The target is ribosomal protein S18-alanine N-acetyltransferase from Aeromonadales: MINLKYYTRVLTKEDISYLKDLEQIEFLTQKSPWAAQEIAGCYEDTYKLIALFCKDKVIGFSVIYNTRVTTDLLTIGVLTQYQGQHLGQMLLLDTLKEALNVKAIECFLEVRVSNVVAQNLYKKFGFKQVGIRKEYYSAQNGHAAEDAYTMQLADIASAVEKLS

The starting design is a 90-residue minibinder: MTKLERILNDFYDALSDFSGGDEEVLAEFQVILDKLFNAKNGKEFYDAVVELDELLYEYTKDKDHETEEYSNLYIAMMDIKDYFMATYLR

Here is the predicted structure of the unmutated complex.
Amino acid sequence: MINLKYYTRVLTKEDISYLKDLEQIEFLTQKSPWAAQEIAGCYEDTYKLIALFCKDKVIGFSVIYNTRVTTDLLTIGVLTQYQGQHLGQMLLLDTLKEALNVKAIECFLEVRVSNVVAQNLYKKFGFKQVGIRKEYYSAQNGHAAEDAYTMQLADIASAVEKLS
Amino acid sequence: MTKLERILNDFYDALSDFSGGDEEVLAEFQVILDKLFNAKNGKEFYDAVVELDELLYEYTKDKDHETEEYSNLYIAMMDIKDYFMATYLR
């Protein structure tokens, strides 16, 4: 039986009141967090903003940028006190389901070369490294500049079927 | 040379490497690269990115993806998408 305590949904402009909560999640979960105005831009139709809730509280979110055939996972994060419960996997799975809803076939992302935990999660979904972007992550907040791996999931539908 | 011009030229060069300099392929993509260069706002730019993404997918889906040329081409595509986000998200 699925525990309905946790759920996801797509946020729309009618959900702008969550913006401050999303900024806080970004600040707490990312080495290079987006500012509020960048997150606010993700309410536009070219993006999908998927929030993870515990009851009425937003505890994580993701953003995809969709160009029909391709979707790009721009950010994903779950508050630290909720990690270790497979909620990152739940959020990623539901994010990829939303990519299918908007007719994407493949998904790309960047991930810090040091972020082995996220890389392993992406590999579990079938993402494969297809390139390196040198110093893609700028030095910020006491962190040095860092390379990113570019990873590709060539068949979103297959991954969703396998992990559903 | 503007940042956009450099990014679009880099994509063209990566496509030339991937396609072995196929002039018909390069000409077809150039139509879309011109739309990106001449876009007046975020919507026009985004619409051209969608066109580019569709054409790139159709051209590459049956090609060898385990090559440096393929990797460079997709990285160049990601640079175009990053330009959109840096220019029109904020």

The site lies mostly on the target's strands. Binder helix 3 meets target Tyr65 through Thr70 and reaches Ile105 and Glu106. Helix 4 crosses target Phe108 and a charged area formed by Asp72, Glu110 and Arg133. All structures and outcomes here are computed, not measured, and may be mistaken. Each mutant is compared with its parent, the best design up to that point.

Changing binder Asp82 to Glu gives a mutant that is expected to be a stronger binder. On helix 4, Asp82 forms a salt bridge with target Arg133. Glu keeps it and adds a hydrogen bond to target Tyr136, plausibly because its extra methylene extends the carboxylate's reach. Binder His65 and Tyr74 also gain hydrogen bonds, and Glu82 is carried forward.

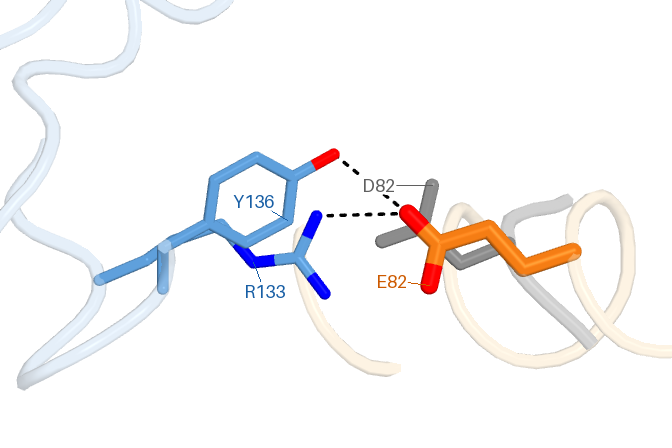
Asp82 to Glu beside target Arg133 and Tyr136, with the old side chain gray, the new one orange and target residues blue. Dashes in these pictures mark polar contacts in a single prediction; the discussion ignores those that don't recur across predictions.

With Tyr46 to Met on helix 3, the mutant scores below the parent. The tyrosine rests against target Thr46 and Tyr65 and hydrogen bonds to the backbone of Asn66. Met keeps the packing and reaches target Thr67, but lacks the hydroxyl, so the missing bond may be the cost. The parent keeps Tyr46.

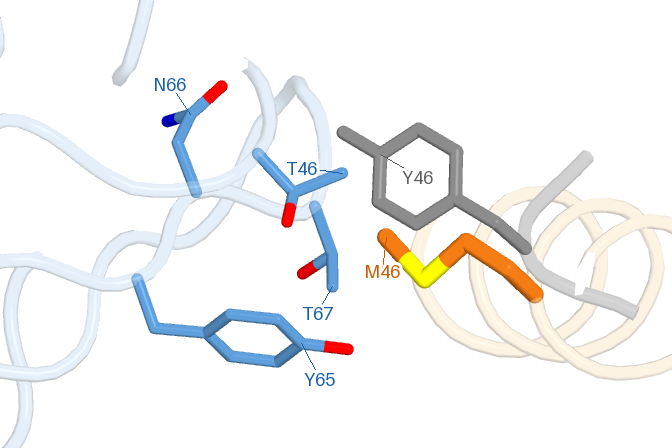
Tyr46 to Met, with target Thr46, Tyr65, Asn66 and Thr67.

Met85 to Ile, on helix 4, leaves the prediction about level. Both side chains touch target Tyr65, while Ile trades target Tyr47 for Leu74. One hydrophobic contact seems to stand in for another, and Met85 stays.

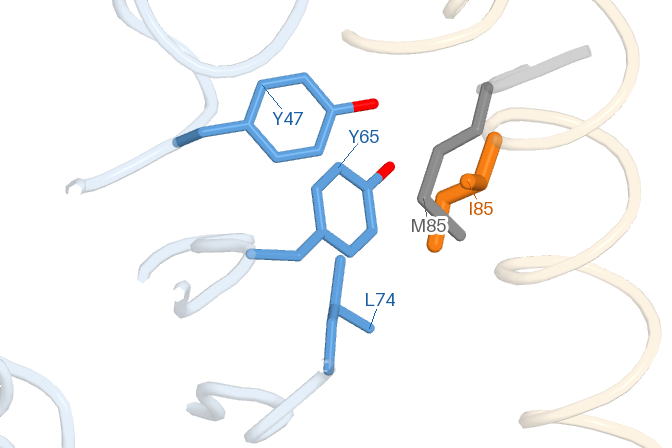
Met85 to Ile among target Tyr47, Tyr65 and Leu74.

Combining Tyr57 to Leu with Ser71 to Ile is expected to make a much weaker binder. Tyr57, on helix 3, spans target Val69, Ile105 and Glu106, whereas Leu reaches only Val69. On helix 4, Ile71 presses against target Val130, which Ser only grazes. Binder Tyr46, Val49 and Val50 also lose packing, suggesting that helix 3 sits differently. Either edit could be responsible, and neither is kept.

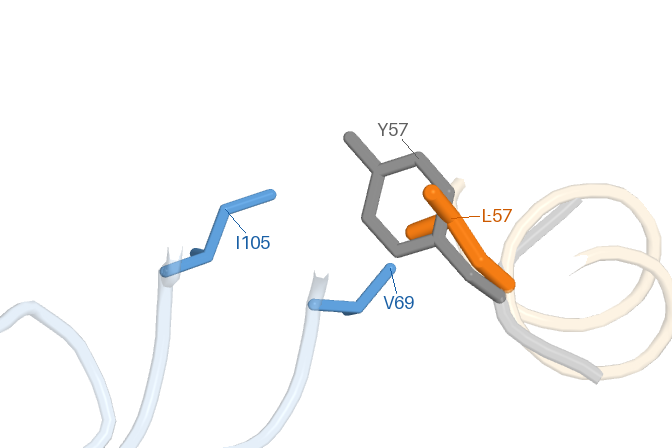
Tyr57 to Leu near target Val69 and Ile105, with the old binder superposed on the new pose.

Tyr57 to Asn, made alone, scores far below the parent. Asn still touches target Val69 and hydrogen bonds to Glu106, but gives up the ring's packing against Ile105 and Glu106. A small amide apparently cannot replace that broad surface, so Tyr57 remains.

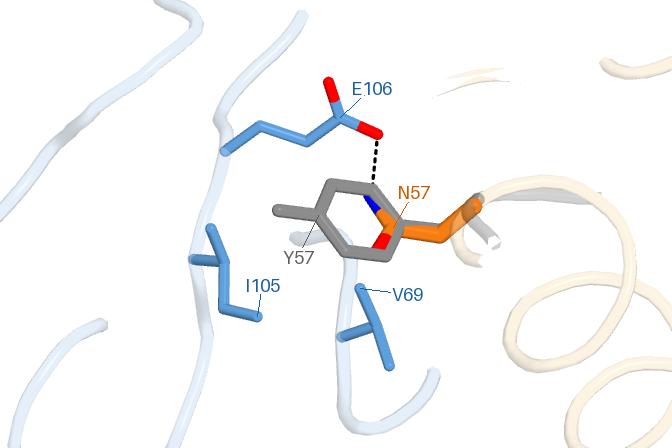
Tyr57 to Asn, with target Val69, Ile105 and Glu106.

The mutant carrying Asp53 to Ser and Tyr74 to Arg scores above the parent. On helix 3, Asp53 hydrogen bonds to target Thr67, Thr70 and nearby backbone, while Ser retains only the bond to Thr67. On helix 4, Arg74 lies against target Phe108 as Tyr does, but loses the contacts with Thr150 and Glu110. These losses do not explain the improvement. A more positive binder may suit the acidic residues here, though neither edit can be credited alone. Both pass into the new parent.

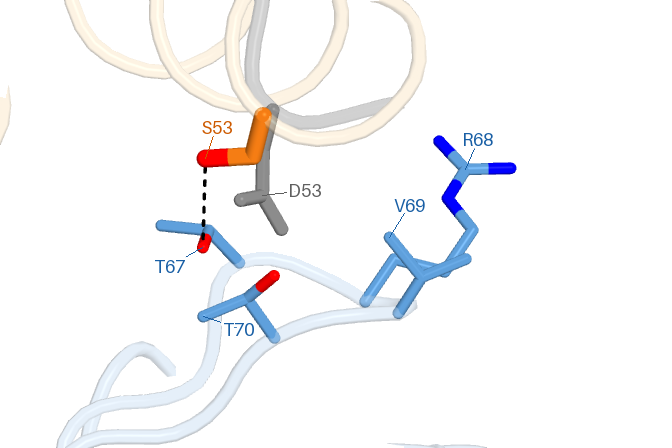
Asp53 to Ser beside target Thr67, Arg68, Val69 and Thr70.

A stronger binder is predicted when Met78 is changed to Lys on helix 4. Met lies against target Asp72 and Arg133 with no charge to offer. Lys is similarly long and flexible, and its ammonium group forms salt bridges with target Asp72 and Glu110, a likely source of the gain. Binder Lys81 also picks up a hydrogen bond to target Thr67. Lys78 is kept.

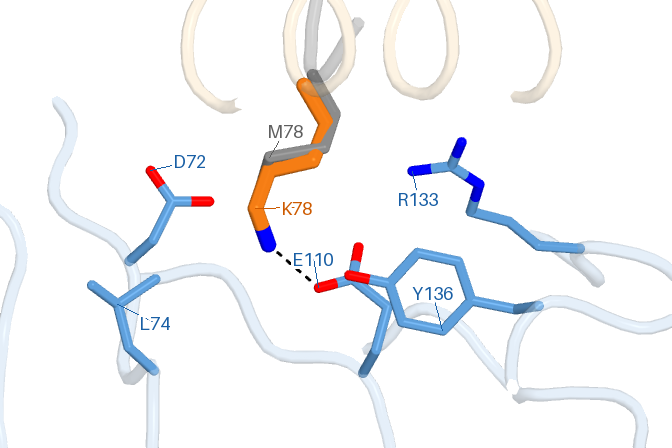
Met78 to Lys, with target Asp72, Glu110 and Arg133.

Glu54 to Leu, on helix 3, scores about the same as the parent. Glu rests on target Val69, and Leu only brushes it. That contact appears to matter little, and Glu54 is retained.

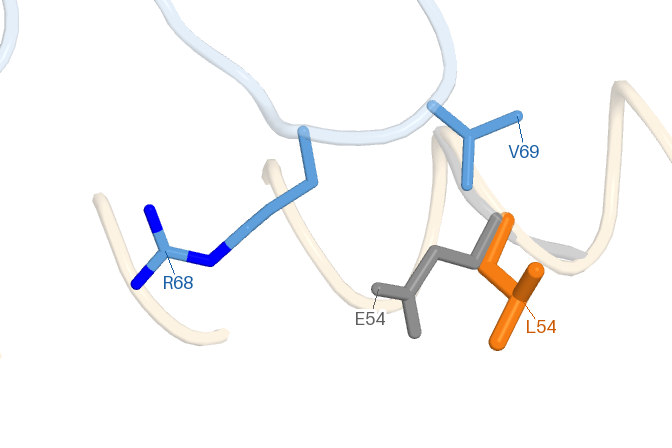
Glu54 to Leu beside target Arg68 and Val69.

Together, His65 to Glu and Ser71 to Met put the mutant far below the parent. His65, in a binder loop, hydrogen bonds to target Gln152, which Glu hardly reaches. Met71 settles against target Gly131, while binder Tyr70 loses its packing with target Val130. The lost bond, the added negative charge or the bulk at position 71 could each contribute. Both edits are dropped.

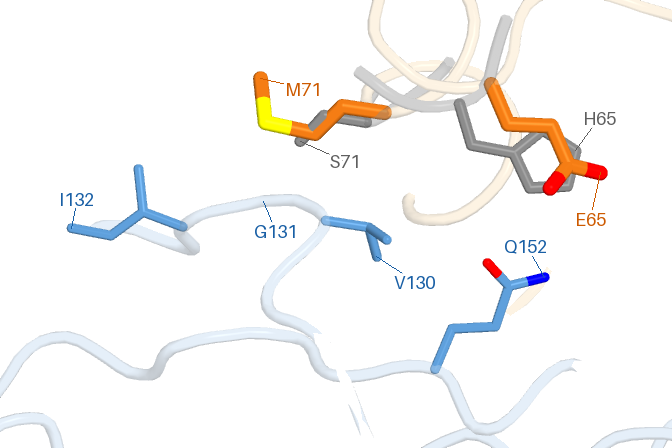
Ser71 to Met and His65 to Glu, with target Val130, Gly131, Ile132 and Gln152.

The Lys78 to Asn mutant is expected to be a weaker binder. Short, neutral Asn hydrogen bonds to target Glu110 but forfeits the salt bridges to it and to Asp72. Binder Lys81 also lets go of target Thr67. This supports a role for positive charge at position 78, where Lys stays.

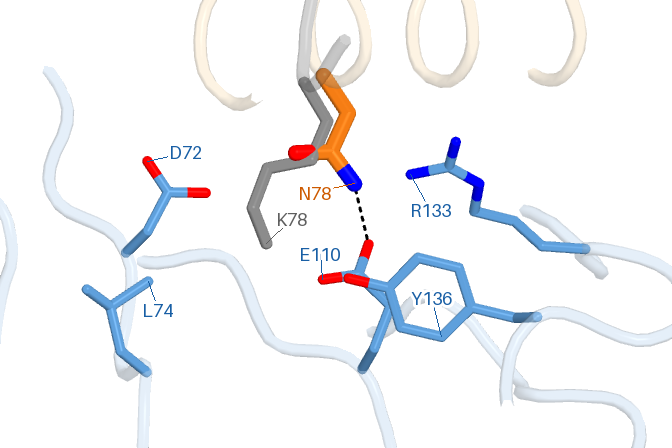
Lys78 to Asn near target Asp72, Glu110 and Arg133.

Changing Tyr57 to Ile yields a mutant that scores far below the parent. Ile touches the same target residues as Tyr, namely Val69, Ile105 and Glu106, so the partners alone do not explain the drop. Farther away, binder His65, Tyr70 and Lys78 lose contacts. Perhaps a branched aliphatic side chain seats the binder differently from a flat ring. The parent is unchanged.

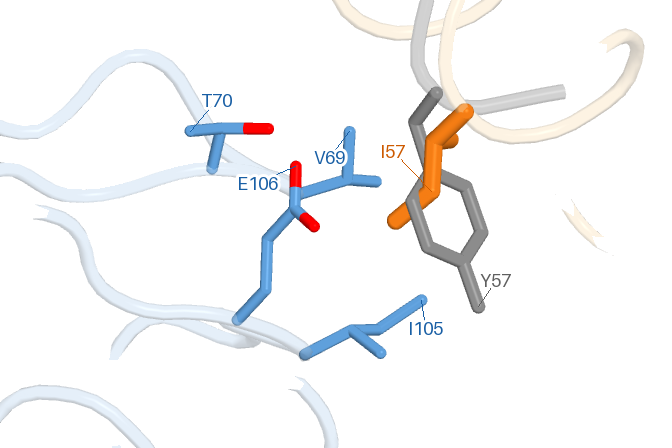
Tyr57 to Ile, with target Val69, Thr70, Ile105 and Glu106.

Lys81 to Leu, on helix 4, is predicted to weaken binding. Lys lies along target Tyr65 and Thr67, hydrogen bonds to Thr67 and pairs with Asp72. Leu still meets target Tyr65 but puts hydrocarbon beside the Asp72 carboxylate, probably a poor exchange for a salt bridge. Lys81 is retained.

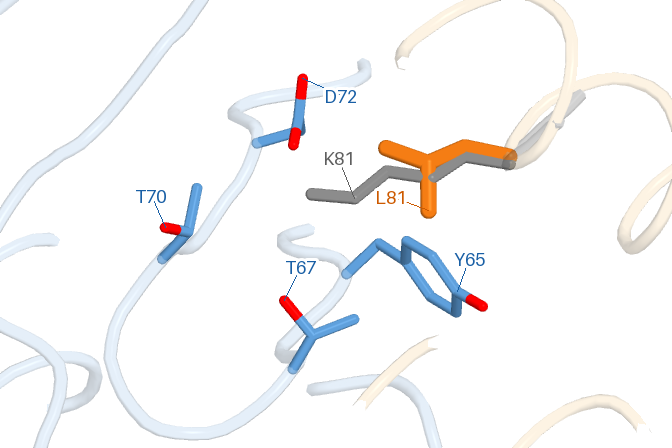
Lys81 to Leu among target Tyr65, Thr67, Thr70 and Asp72.

A mutant pairing Lys78 to Asn with Arg90 to Lys scores below the parent. Asn78 again trades salt bridges for a hydrogen bond to target Glu110. At the binder's C terminus, Arg90 skims target Glu38 and Lys skims Gln37. Since Asn78 is unfavorable alone, it probably accounts for this result. Neither edit is adopted.

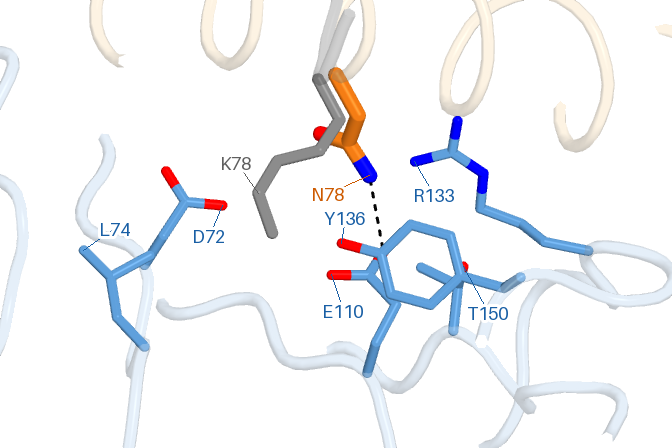
Lys78 to Asn, with target Asp72, Glu110, Arg133 and Thr150.

His65 to Ile with Lys81 to Leu is expected to give a weaker binder. Ile cannot hydrogen bond to target Gln152, and binder Tyr70 loses its bond to that residue too. Leu81 keeps only the packing with target Tyr65. Because Leu81 already costs something alone, the effect of Ile65 is uncertain. The parent stands.

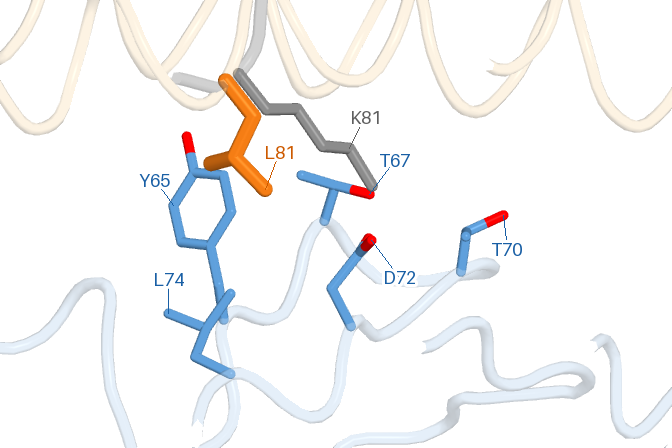
Lys81 to Leu beside target Tyr65, Thr67, Asp72 and Leu74.

With Tyr46 to Asn, Ser71 to Gly, Asp79 to Tyr and Arg90 to Asn, the mutant scores above the parent. Asn46 exchanges the tyrosine's packing and backbone bond for a hydrogen bond to target Tyr65. On helix 4, Tyr79 lies against target Arg133 in place of Asp's salt bridge, a common arrangement for aromatic rings and arginine. Gly71 and Asn90 make only glancing contact, while binder Arg74 gains a salt bridge to target Glu106. The contributions cannot be separated, and all four edits are kept.

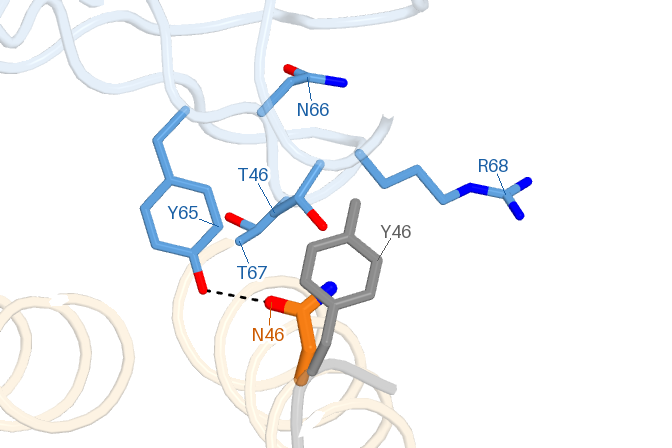
Tyr46 to Asn, with target Thr46, Tyr65 and Asn66.

This mutant is the best design overall, scoring far above the start with a confidently predicted interface: MTKLERILNDFYDALSDFSGGDEEVLAEFQVILDKLFNAKNGKEFNDAVVELSELLYEYTKDKDHETEEYGNLRIAMKYIKEYFMATYLN

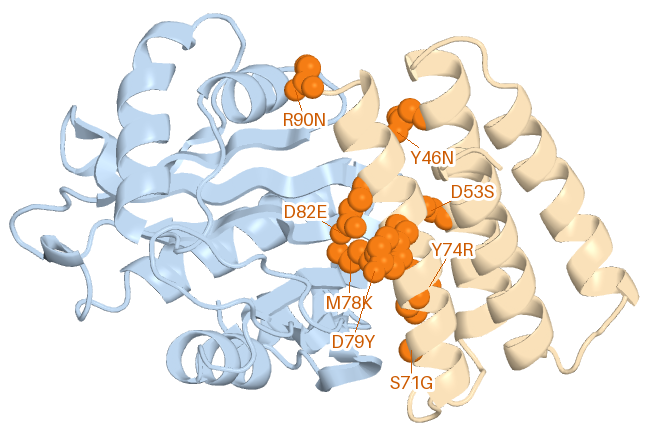
The whole final complex, with the target pale blue, the binder pale orange and side chains that differ from the start as orange spheres.

The predictions favor a binder that holds Tyr57 against target Val69, Ile105 and Glu106, and presents long, positive side chains to the acidic patch: Lys78 for target Asp72 and Glu110, and Lys81 for Asp72 and Thr67. They also prefer Glu at binder position 82, long enough to reach both target Arg133 and Tyr136. Binder Ser53 and Arg74 are supported only as a pair, and Asn46, Gly71, Tyr79 and Asn90 only as a group. Position 46 seems to suit a side chain that can hydrogen bond, while position 85 accepts Met or Ile and position 54 accepts Glu or Leu.

The predictions argue against replacing the ring at binder position 57 with a smaller side chain, removing the charge at 78 or 81, or placing Met at 46. Bulk at 71 and loss of His65 also call for caution, though each appears only alongside another edit.